Shaping a nanobody against a Mucor chromo shadow domain protein

The target is a chromo shadow domain-containing protein from the fungus Mucor circinelloides f. lusitanicus, and the sequence used may be just one domain of it.

Target sequence: MKKNMEHIPDYMVKLGYQFPTHWPNKKTEWDVDVKKVCVQASPIDAKVRFTYLEWNNGEKTIHSMKEAHEMIPEKLIHYYEERLQFV

Starting nanobody: QVQLVESGGGLVQAGGSLRLSCAASGSIGDFDLMGWYRQAPGKQRELVATIFSDDSMYYADSVKGRFTISRDNAKNTVYLQMNSLKPEDTAVYYCRHLAISGDIVYSYWGQGTQVTVSS

Predicted starting complex, target first:
């Protein structure tokens, strides 16, 4: 818990994102209730990333990439497609 | 630069199987996802299956239970095993590599391989 906080950008903390203590384990609840998805690299290690979720009820939570891949892969793929670098 | 080369497409009867391969030139060890898309005549390109760098997998509903994505890191290759093929699976199949470096997302596409399923 505290070990991971150094990986969270100050900007995200100021926006109210927190690691959850309890959160839905059902994929259908994530598919329905997740409003916004963002992926950000750690400011101290570019190989470490977390998924930042805003829920329909206004709550903001931080999740591992593995959990996000398992729960909302389509939303993540869509998020990446919106941010493509065209070279 | 990454180049992707698909192979394994062809003509097959309904109920048959094909195994698609996507070989990458260059290192893809830090990819965030590899996936397969398909485009049938007159339709938009659609996502079929994805494998993430942590081996989590996604399948479109239309292919769940019939298709399996896998990878071989030693060969820099991603596979799509397609079983119980149906005529509606007829399409050009494209391999896609997405890599995220910092906040930048890079996308590479293969040239595509034709899969034709006859009734």
């Amino acid at each position: 818990m505290k070990k991971n906080m150094e990986h969270i950008p100050d900007y995200m903390v100021k926006l109210g994102y927190q690691f959850p203590t309890h959160w839905p384990n059902k994929k259908t609840e994530w598919d329905v209730d997740v409003k916004k998805v963002c992926v950000q690299a750690s400011p101290i290690d570019a190989k470490v990333r977390f998924t930042y979720l805003e829920w329909n009820n206004g709550e903001k939570t931080i999740h591992s990439m593995k959990e996000a891949h398992e729960m909302i892969p389509e939303k993540l793929i869509h998020y990446y497609e919106e941010r493509l670098q065209f070279v | 630069q990454v180049q992707l080369v698909e192979s394994g497409g062809g003509l097959v009867q309904a109920g048959g199987s094909l195994r698609l391969s996507c070989a990458a030139s260059g290192s893809i060890g830090d990819f965030d996802l590899m996936g397969w898309y398909r485009q049938a005549p007159g339709k938009q390109r659609e996502l079929v299956a994805t494998i993430f760098s942590d081996d989590s997998m996604y399948y479109a509903d239309s292919v769940k239970g019939r298709f399996t994505i896998s990878r071989d890191n030693a060969k820099n290759t991603v596979y799509l095993q397609m079983n119980s093929l149906k005529p509606e699976d007829t399409a050009v199949y494209y391999c896609r590599h997405l890599a995220i470096s910092g906040d930048i997302v890079y996308s590479y596409w293969g040239q595509g391989t034709q899969v034709t399923v006859s009734s």

The site runs along the target's helical surface from Lys66 to Glu81, taking in the loop that follows and nearby strand residues such as Arg49. The nanobody's CDR2 sits near the target's His69 and Ile77, and its CDR3 near Tyr80 and Gln85. Numbering is sequential along each chain, not by an antibody scheme.

All structures and outcomes here are predicted rather than measured, so real binding may differ. Each variant makes one or more swaps in the reference, the best design up to that point.

Q: Is the nanobody predicted to bind better or worse after S56L and I104S?

A: Worse. In CDR2, Ser56 touches the target's His69, and leucine extends that contact to Lys66 and Glu70. In CDR3, Ile104 rests against the target's Gln85, whereas serine only grazes Arg83. The binder's Asp54 also leaves the target's Lys66. Losing isoleucine's bulk may outweigh leucine's added reach, but the effects cannot be separated.

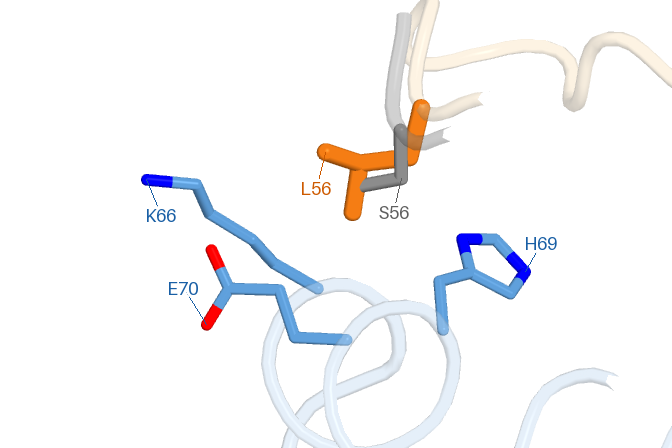
S56L beside Lys66, His69 and Glu70, with the old side chain in gray, the new one in orange and target residues in blue. Here and below, any dashes link polar atoms that lie close in one sampled model; the text counts only contacts that most of the models share.

Q: Is binding expected to be lost with F52S and G102L?

A: Yes, it declines in the prediction. The CDR2 ring of Phe52 covers the target's His69, Pro73 and Ile77, while serine hardly reaches His69. The binder's Leu33 and Thr50 trade their contacts with Tyr80 and Ile77 for His69. CDR3 position 102 only skims the target's Arg49 either way, so the missing ring is the likelier cause.

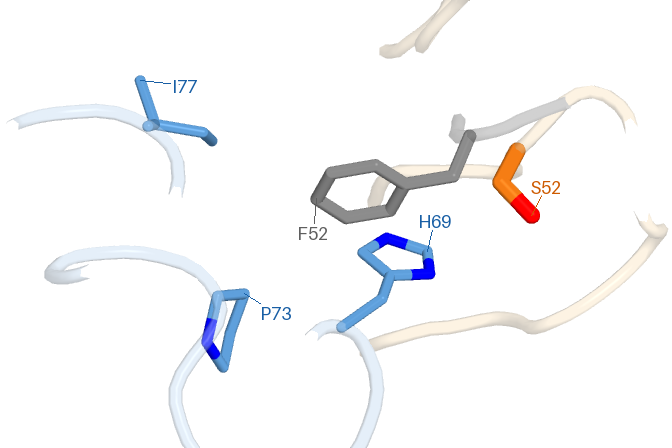
F52S with the target's His69, Pro73 and Ile77.

Q: Do F52T and Y58E rate as positive, negative or null for predicted affinity?

A: Strongly negative, most likely, and the variant cannot be placed reliably on the target. Besides Phe52, it loses CDR2's Tyr58, which lies against the target's Pro73 and hydrogen-bonds to Glu74. Glutamate there would bring like charges together, plausibly compounding the loss of aromatic surface.

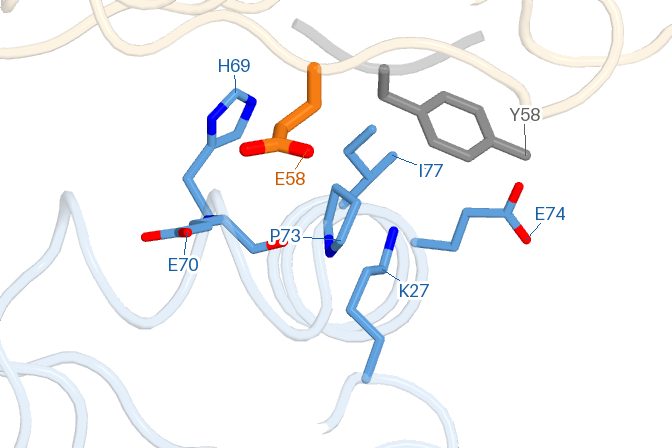
Y58E with target residues including Glu70, Pro73, Glu74 and Ile77.

Q: Should S56D be avoided?

A: Yes, predicted binding drops sharply, and no dependable binding arrangement emerges. The swap turns a neutral serine beside the target's His69 into an acid. Repulsion from the target's nearby Glu70, or from the binder's own Asp54, is a reasonable explanation.

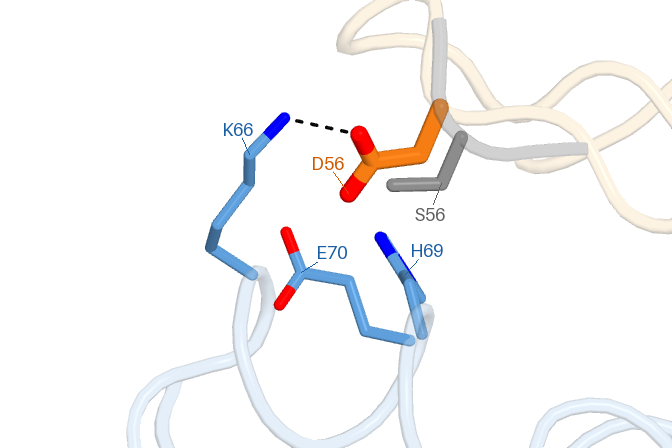
S56D with the target's Lys66, His69 and Glu70.

Q: Would the nanobody be expected to bind better or worse after D54W?

A: Worse, apparently. CDR2's Asp54 touches the target's Lys66 and hydrogen-bonds to His69. Tryptophan leans on Met65 instead, and the nanobody shifts, pulling its Phe52 off Pro73 and its Leu33 off Tyr80. The new nonpolar contact seems a poor trade for a small polar residue that helps seat the loop.

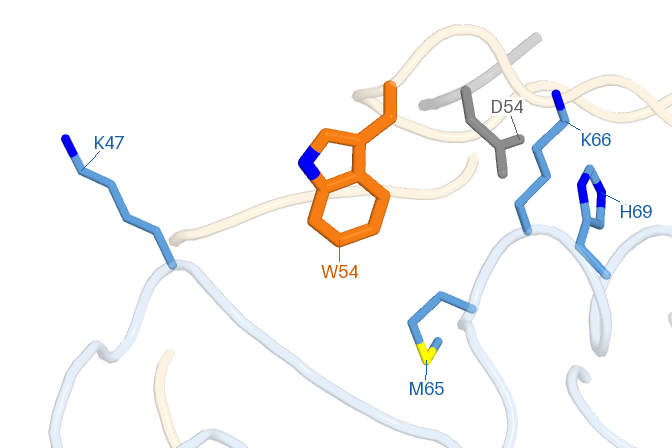
D54W with the target's Lys47, Met65, Lys66 and His69.

Q: Does the prediction show binding lost with T50V and S56H?

A: No, predicted binding improves, and this variant becomes the reference. Valine keeps threonine's contact with the target's Ile77 while replacing a hydroxyl with a methyl, which should suit that nonpolar neighbor. His56 reaches beyond the target's His69 to Lys66 and Glu70, much as leucine does, but with a polar ring. The binder's Leu98 also meets Tyr80, though its Asp54 leaves Lys66 and its Tyr106 leaves Gln85. Either swap, or both, could account for the gain.

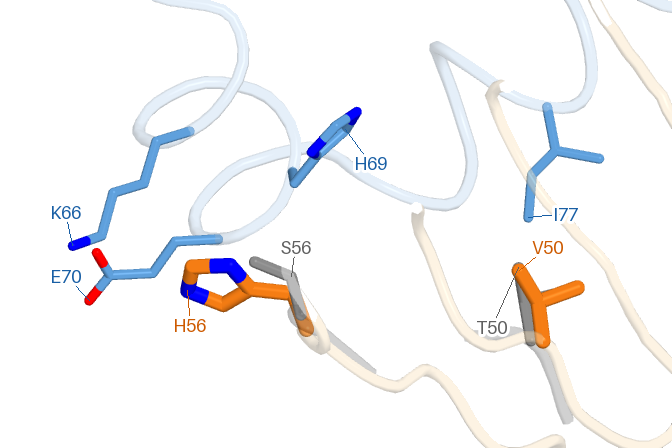
S56H and T50V with the target's Lys66, His69, Glu70 and Ile77.

Q: Are I100V and V105I positive, negative or null for modelled affinity?

A: Null, most likely, so neither is kept. Shortening CDR3's Ile100 moves its contact from the target's Tyr80 to Arg49. Lengthening Val105 adds Tyr80 to its contacts with Arg83 and Leu84. One side chain may simply be taking over from the other at the tyrosine.

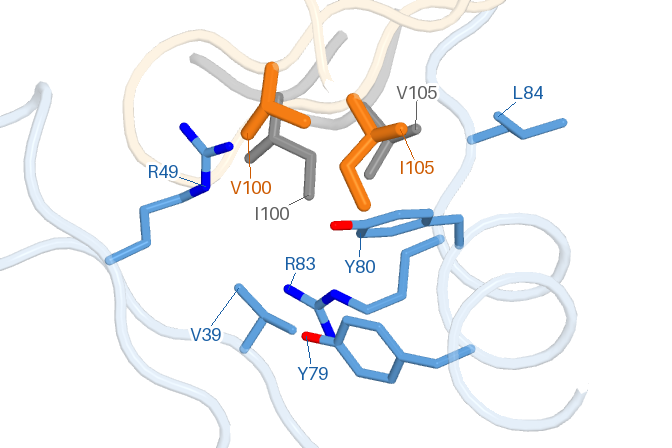
V105I and I100V with target residues including Arg49, Tyr80, Arg83 and Leu84.

Q: Should D54W together with H56Q be avoided?

A: Yes, computed binding drops. Tryptophan touches the target's Met65 and His69 but gives up Asp54's hydrogen bond. Gln56 bonds to the backbone of the target's Lys66, yet loses histidine's contacts with His69 and Glu70. Since D54W alone also lowers predicted binding, glutamine's share is uncertain.

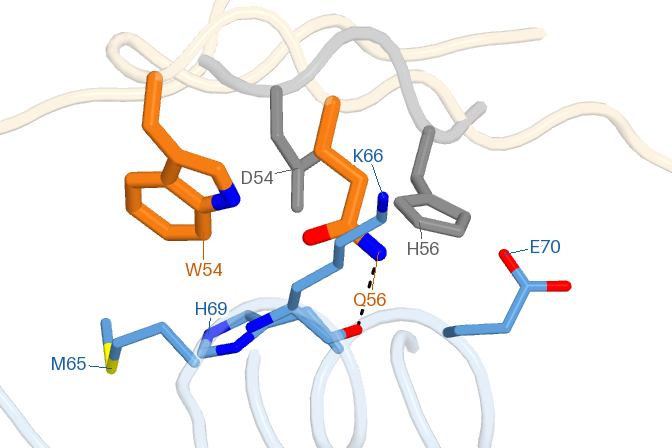
H56Q and D54W with the target's Met65, Lys66, His69 and Glu70.

Q: Is predicted binding better or worse after F52L and R96N?

A: Much worse, with no trustworthy placement of the nanobody. Leucine is hydrophobic but lacks the broad face that Phe52 lays over the target's helix. Asparagine is short and uncharged, so it cannot reproduce the salt bridge from CDR3's Arg96 to the target's Glu81. Either loss could be responsible.

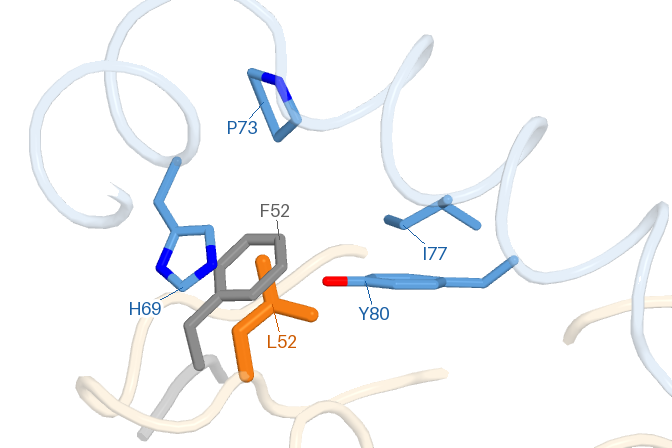
F52L with the target's His69, Pro73, Ile77 and Tyr80.

Q: Is modelled binding lost with F52Y and L98I?

A: Yes, it declines. Tyr52 keeps the target's His69 and Pro73 and hydrogen-bonds to the Pro73 backbone, but loses Ile77. In CDR3, isoleucine only brushes the Tyr80 ring that Leu98 rests on. Both swaps look conservative, yet both loosen hydrophobic contacts, which new hydrogen bonds apparently fail to offset.

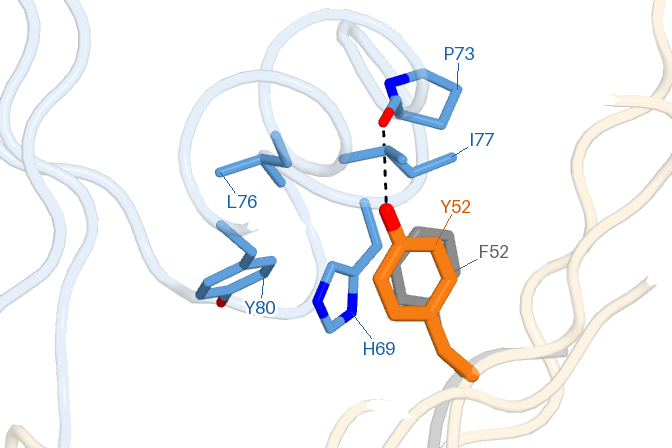
F52Y with the target's His69, Pro73, Leu76, Ile77 and Tyr80.

Q: How do D54Q and H56Y rate for predicted affinity: positive, negative or null?

A: Very negative, most likely, and the complex no longer takes a convincing shape. Asp54 and His56 both meet the target's His69, the former through a hydrogen bond. Enlarging both may crowd this part of CDR2, though without a reliable structure that is conjecture.

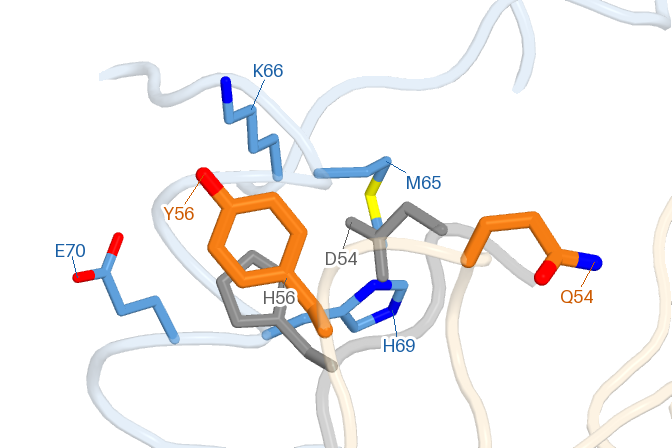
H56Y and D54Q with the target's Met65, Lys66, His69 and Glu70.

Q: Should D103N be avoided?

A: No, it boosts predicted binding and is carried into the new reference. CDR3's Asp103 makes a backbone hydrogen bond to the target's Arg83, whereas asparagine bonds to the backbone of Ala41. Its amide can donate a hydrogen bond, which a charged aspartate cannot, and this may help settle the loop beside the target's strand. The target's Arg49 loses a salt bridge to the binder's Asp32 but gains contacts with Phe31 and the Gly102 backbone. The binder's Tyr106 returns to Gln85, while its Leu98 leaves Tyr80.

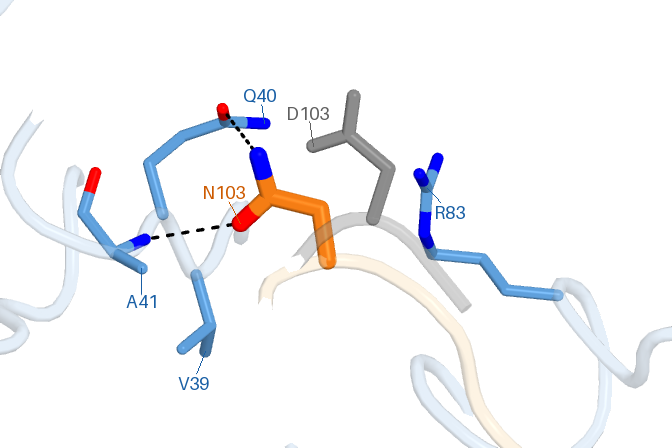
D103N with the target's Val39, Gln40, Ala41 and Arg83.

Q: Should we expect better or worse binding after F31V?

A: Neither, it should be similar, and the reference stays. CDR1's Phe31 lies against the target's Lys47 and Arg49, while valine finds no lasting contact. The binder's Ile100 picks up Arg49 and its Leu98 regains Tyr80, perhaps making up the difference.

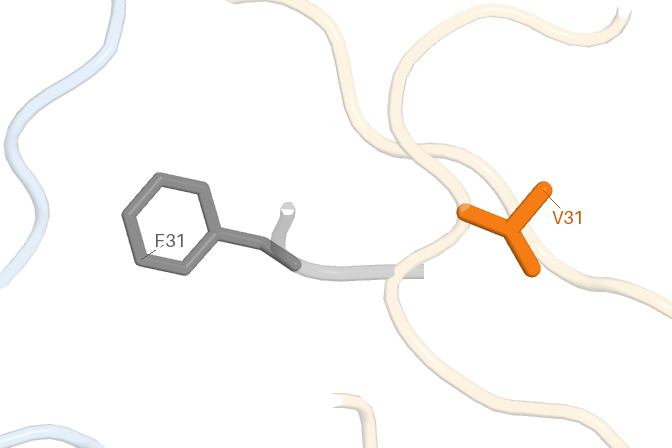
F31V, with the old binder laid onto the new pose and no target residue close enough to draw.

Q: Is binding predicted to be lost with L33K and F52N?

A: Yes, predicted binding falls steeply, leaving no credible fit. CDR1's Leu33 normally touches the target's Tyr80, and Phe52 spans His69, Pro73 and Ile77. A charged lysine and a small polar asparagine are probably poor partners for this largely hydrophobic stretch.

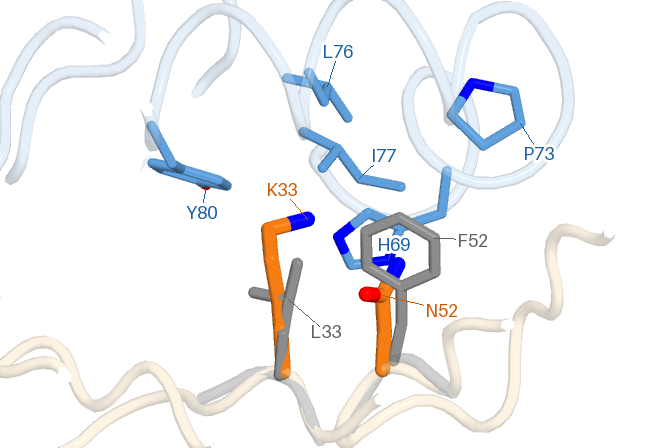
F52N and L33K, laid onto the earlier design's pose, with the target's His69, Pro73, Leu76, Ile77 and Tyr80.

Q: Is V105H positive, negative or null for computed affinity?

A: Negative, most likely. Val105 nestles against the target's Tyr80 and Leu84 and pairs backbone to backbone with Gln85. Histidine keeps Tyr80 and reaches Tyr79 and Arg83, but loses Leu84 and the pairing. The binder's Arg96 also loses its salt bridge to Glu81. A branched aliphatic residue, which favors an extended backbone, seems better suited here.

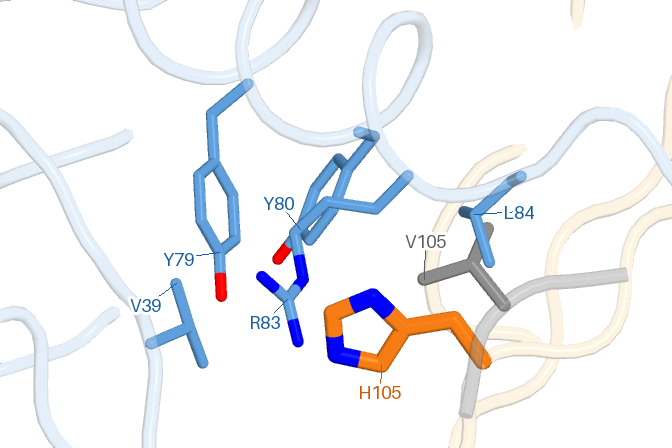
V105H with the target's Val39, Tyr79, Tyr80, Arg83 and Leu84.

Q: Should F31A and I100R be avoided?

A: As a pair, yes, since predicted binding drops. Ala31 loses the target's Lys47 and Arg49. Arg100 leaves the target's Tyr80 and hydrogen-bonds to Tyr79, Arg49 and the Val39 backbone, while the binder's Leu47 comes off Ile77. Because valine is tolerated at position 31, suspicion leans toward the arginine, whose charge sits near the target's Arg49, but neither swap is tested alone.

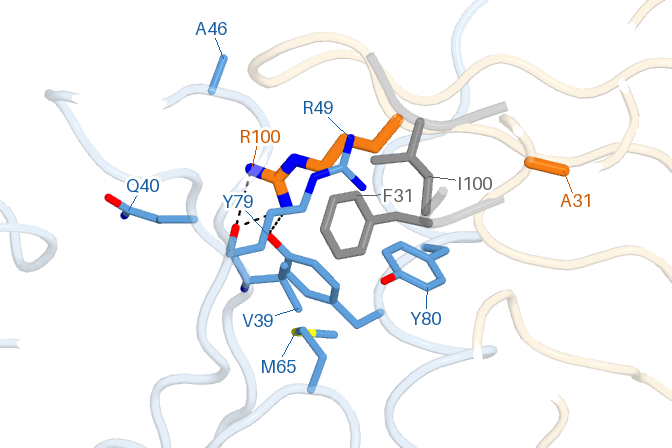
I100R and F31A with target residues including Val39, Arg49, Tyr79 and Tyr80.

Q: Would predicted binding be better or worse after S53D and V105I?

A: Better, and this variant becomes the reference. Ile105 preserves valine's contacts with the target's Tyr80 and Leu84 and its backbone pairing with Gln85, and the binder's Leu98 returns to Tyr80. CDR2's Ser53 has no stable contact, and aspartate only just reaches the target's Arg49 and His69. Charge attraction or a snugger fit might help, but the contacts do not settle which swap matters.

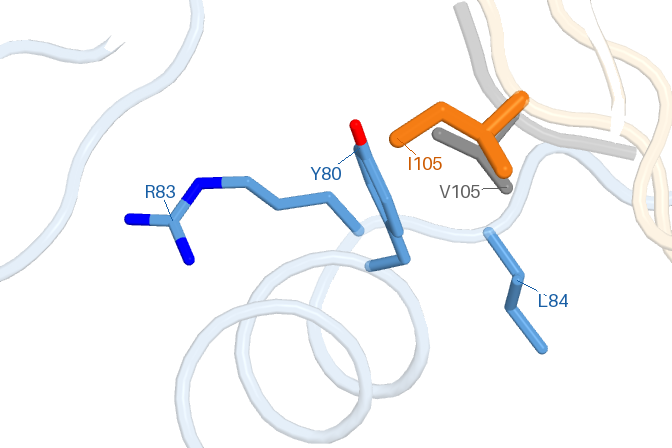
V105I with the target's Tyr80, Arg83 and Leu84.

That variant is the best overall, carrying T50V, S53D, S56H, D103N and V105I. It is predicted to bind far better than the start, with a confidently modelled interface.

Final nanobody: QVQLVESGGGLVQAGGSLRLSCAASGSIGDFDLMGWYRQAPGKQRELVAVIFDDDHMYYADSVKGRFTISRDNAKNTVYLQMNSLKPEDTAVYYCRHLAISGNIIYSYWGQGTQVTVSS

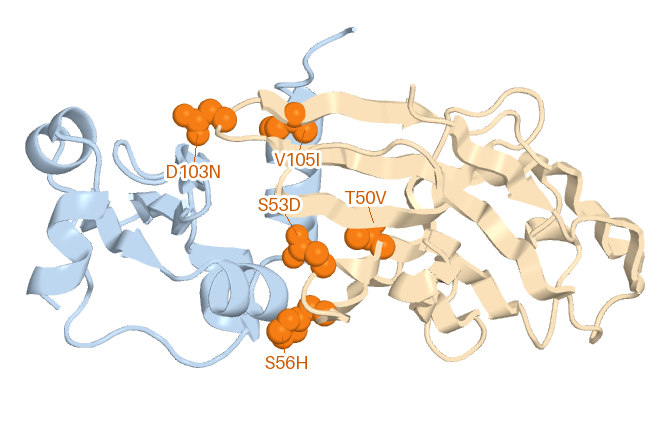
The final complex, with the target in pale blue, the binder in pale orange and side chains that differ from the start as orange spheres.

So what does this target want? The predictions favor hydrophobic cover along its helix: the binder's Phe52 over His69, Pro73 and Ile77, Val50 and Leu47 beside Ile77, and Leu33, Leu98 and Ile100 around Tyr80. Every variant replacing Phe52 fares worse, though each also carries another swap.

Around that core, the favored designs keep polar partners: the binder's Asp54 and His56 at the target's His69, Tyr58 at Glu74, and Tyr37 and Arg96 at Glu81. In CDR3, the predictions prefer a neutral asparagine at 103 for the target's Ala41 backbone, and valine or isoleucine at 105 to meet Leu84 and pair with Gln85. Binder position 31 appears more forgiving.

The clearest things to avoid, on these predictions, are aspartate at binder position 56, tryptophan at 54 and histidine at 105. Trading hydrophobic contact for extra hydrogen bonds also looks unpromising.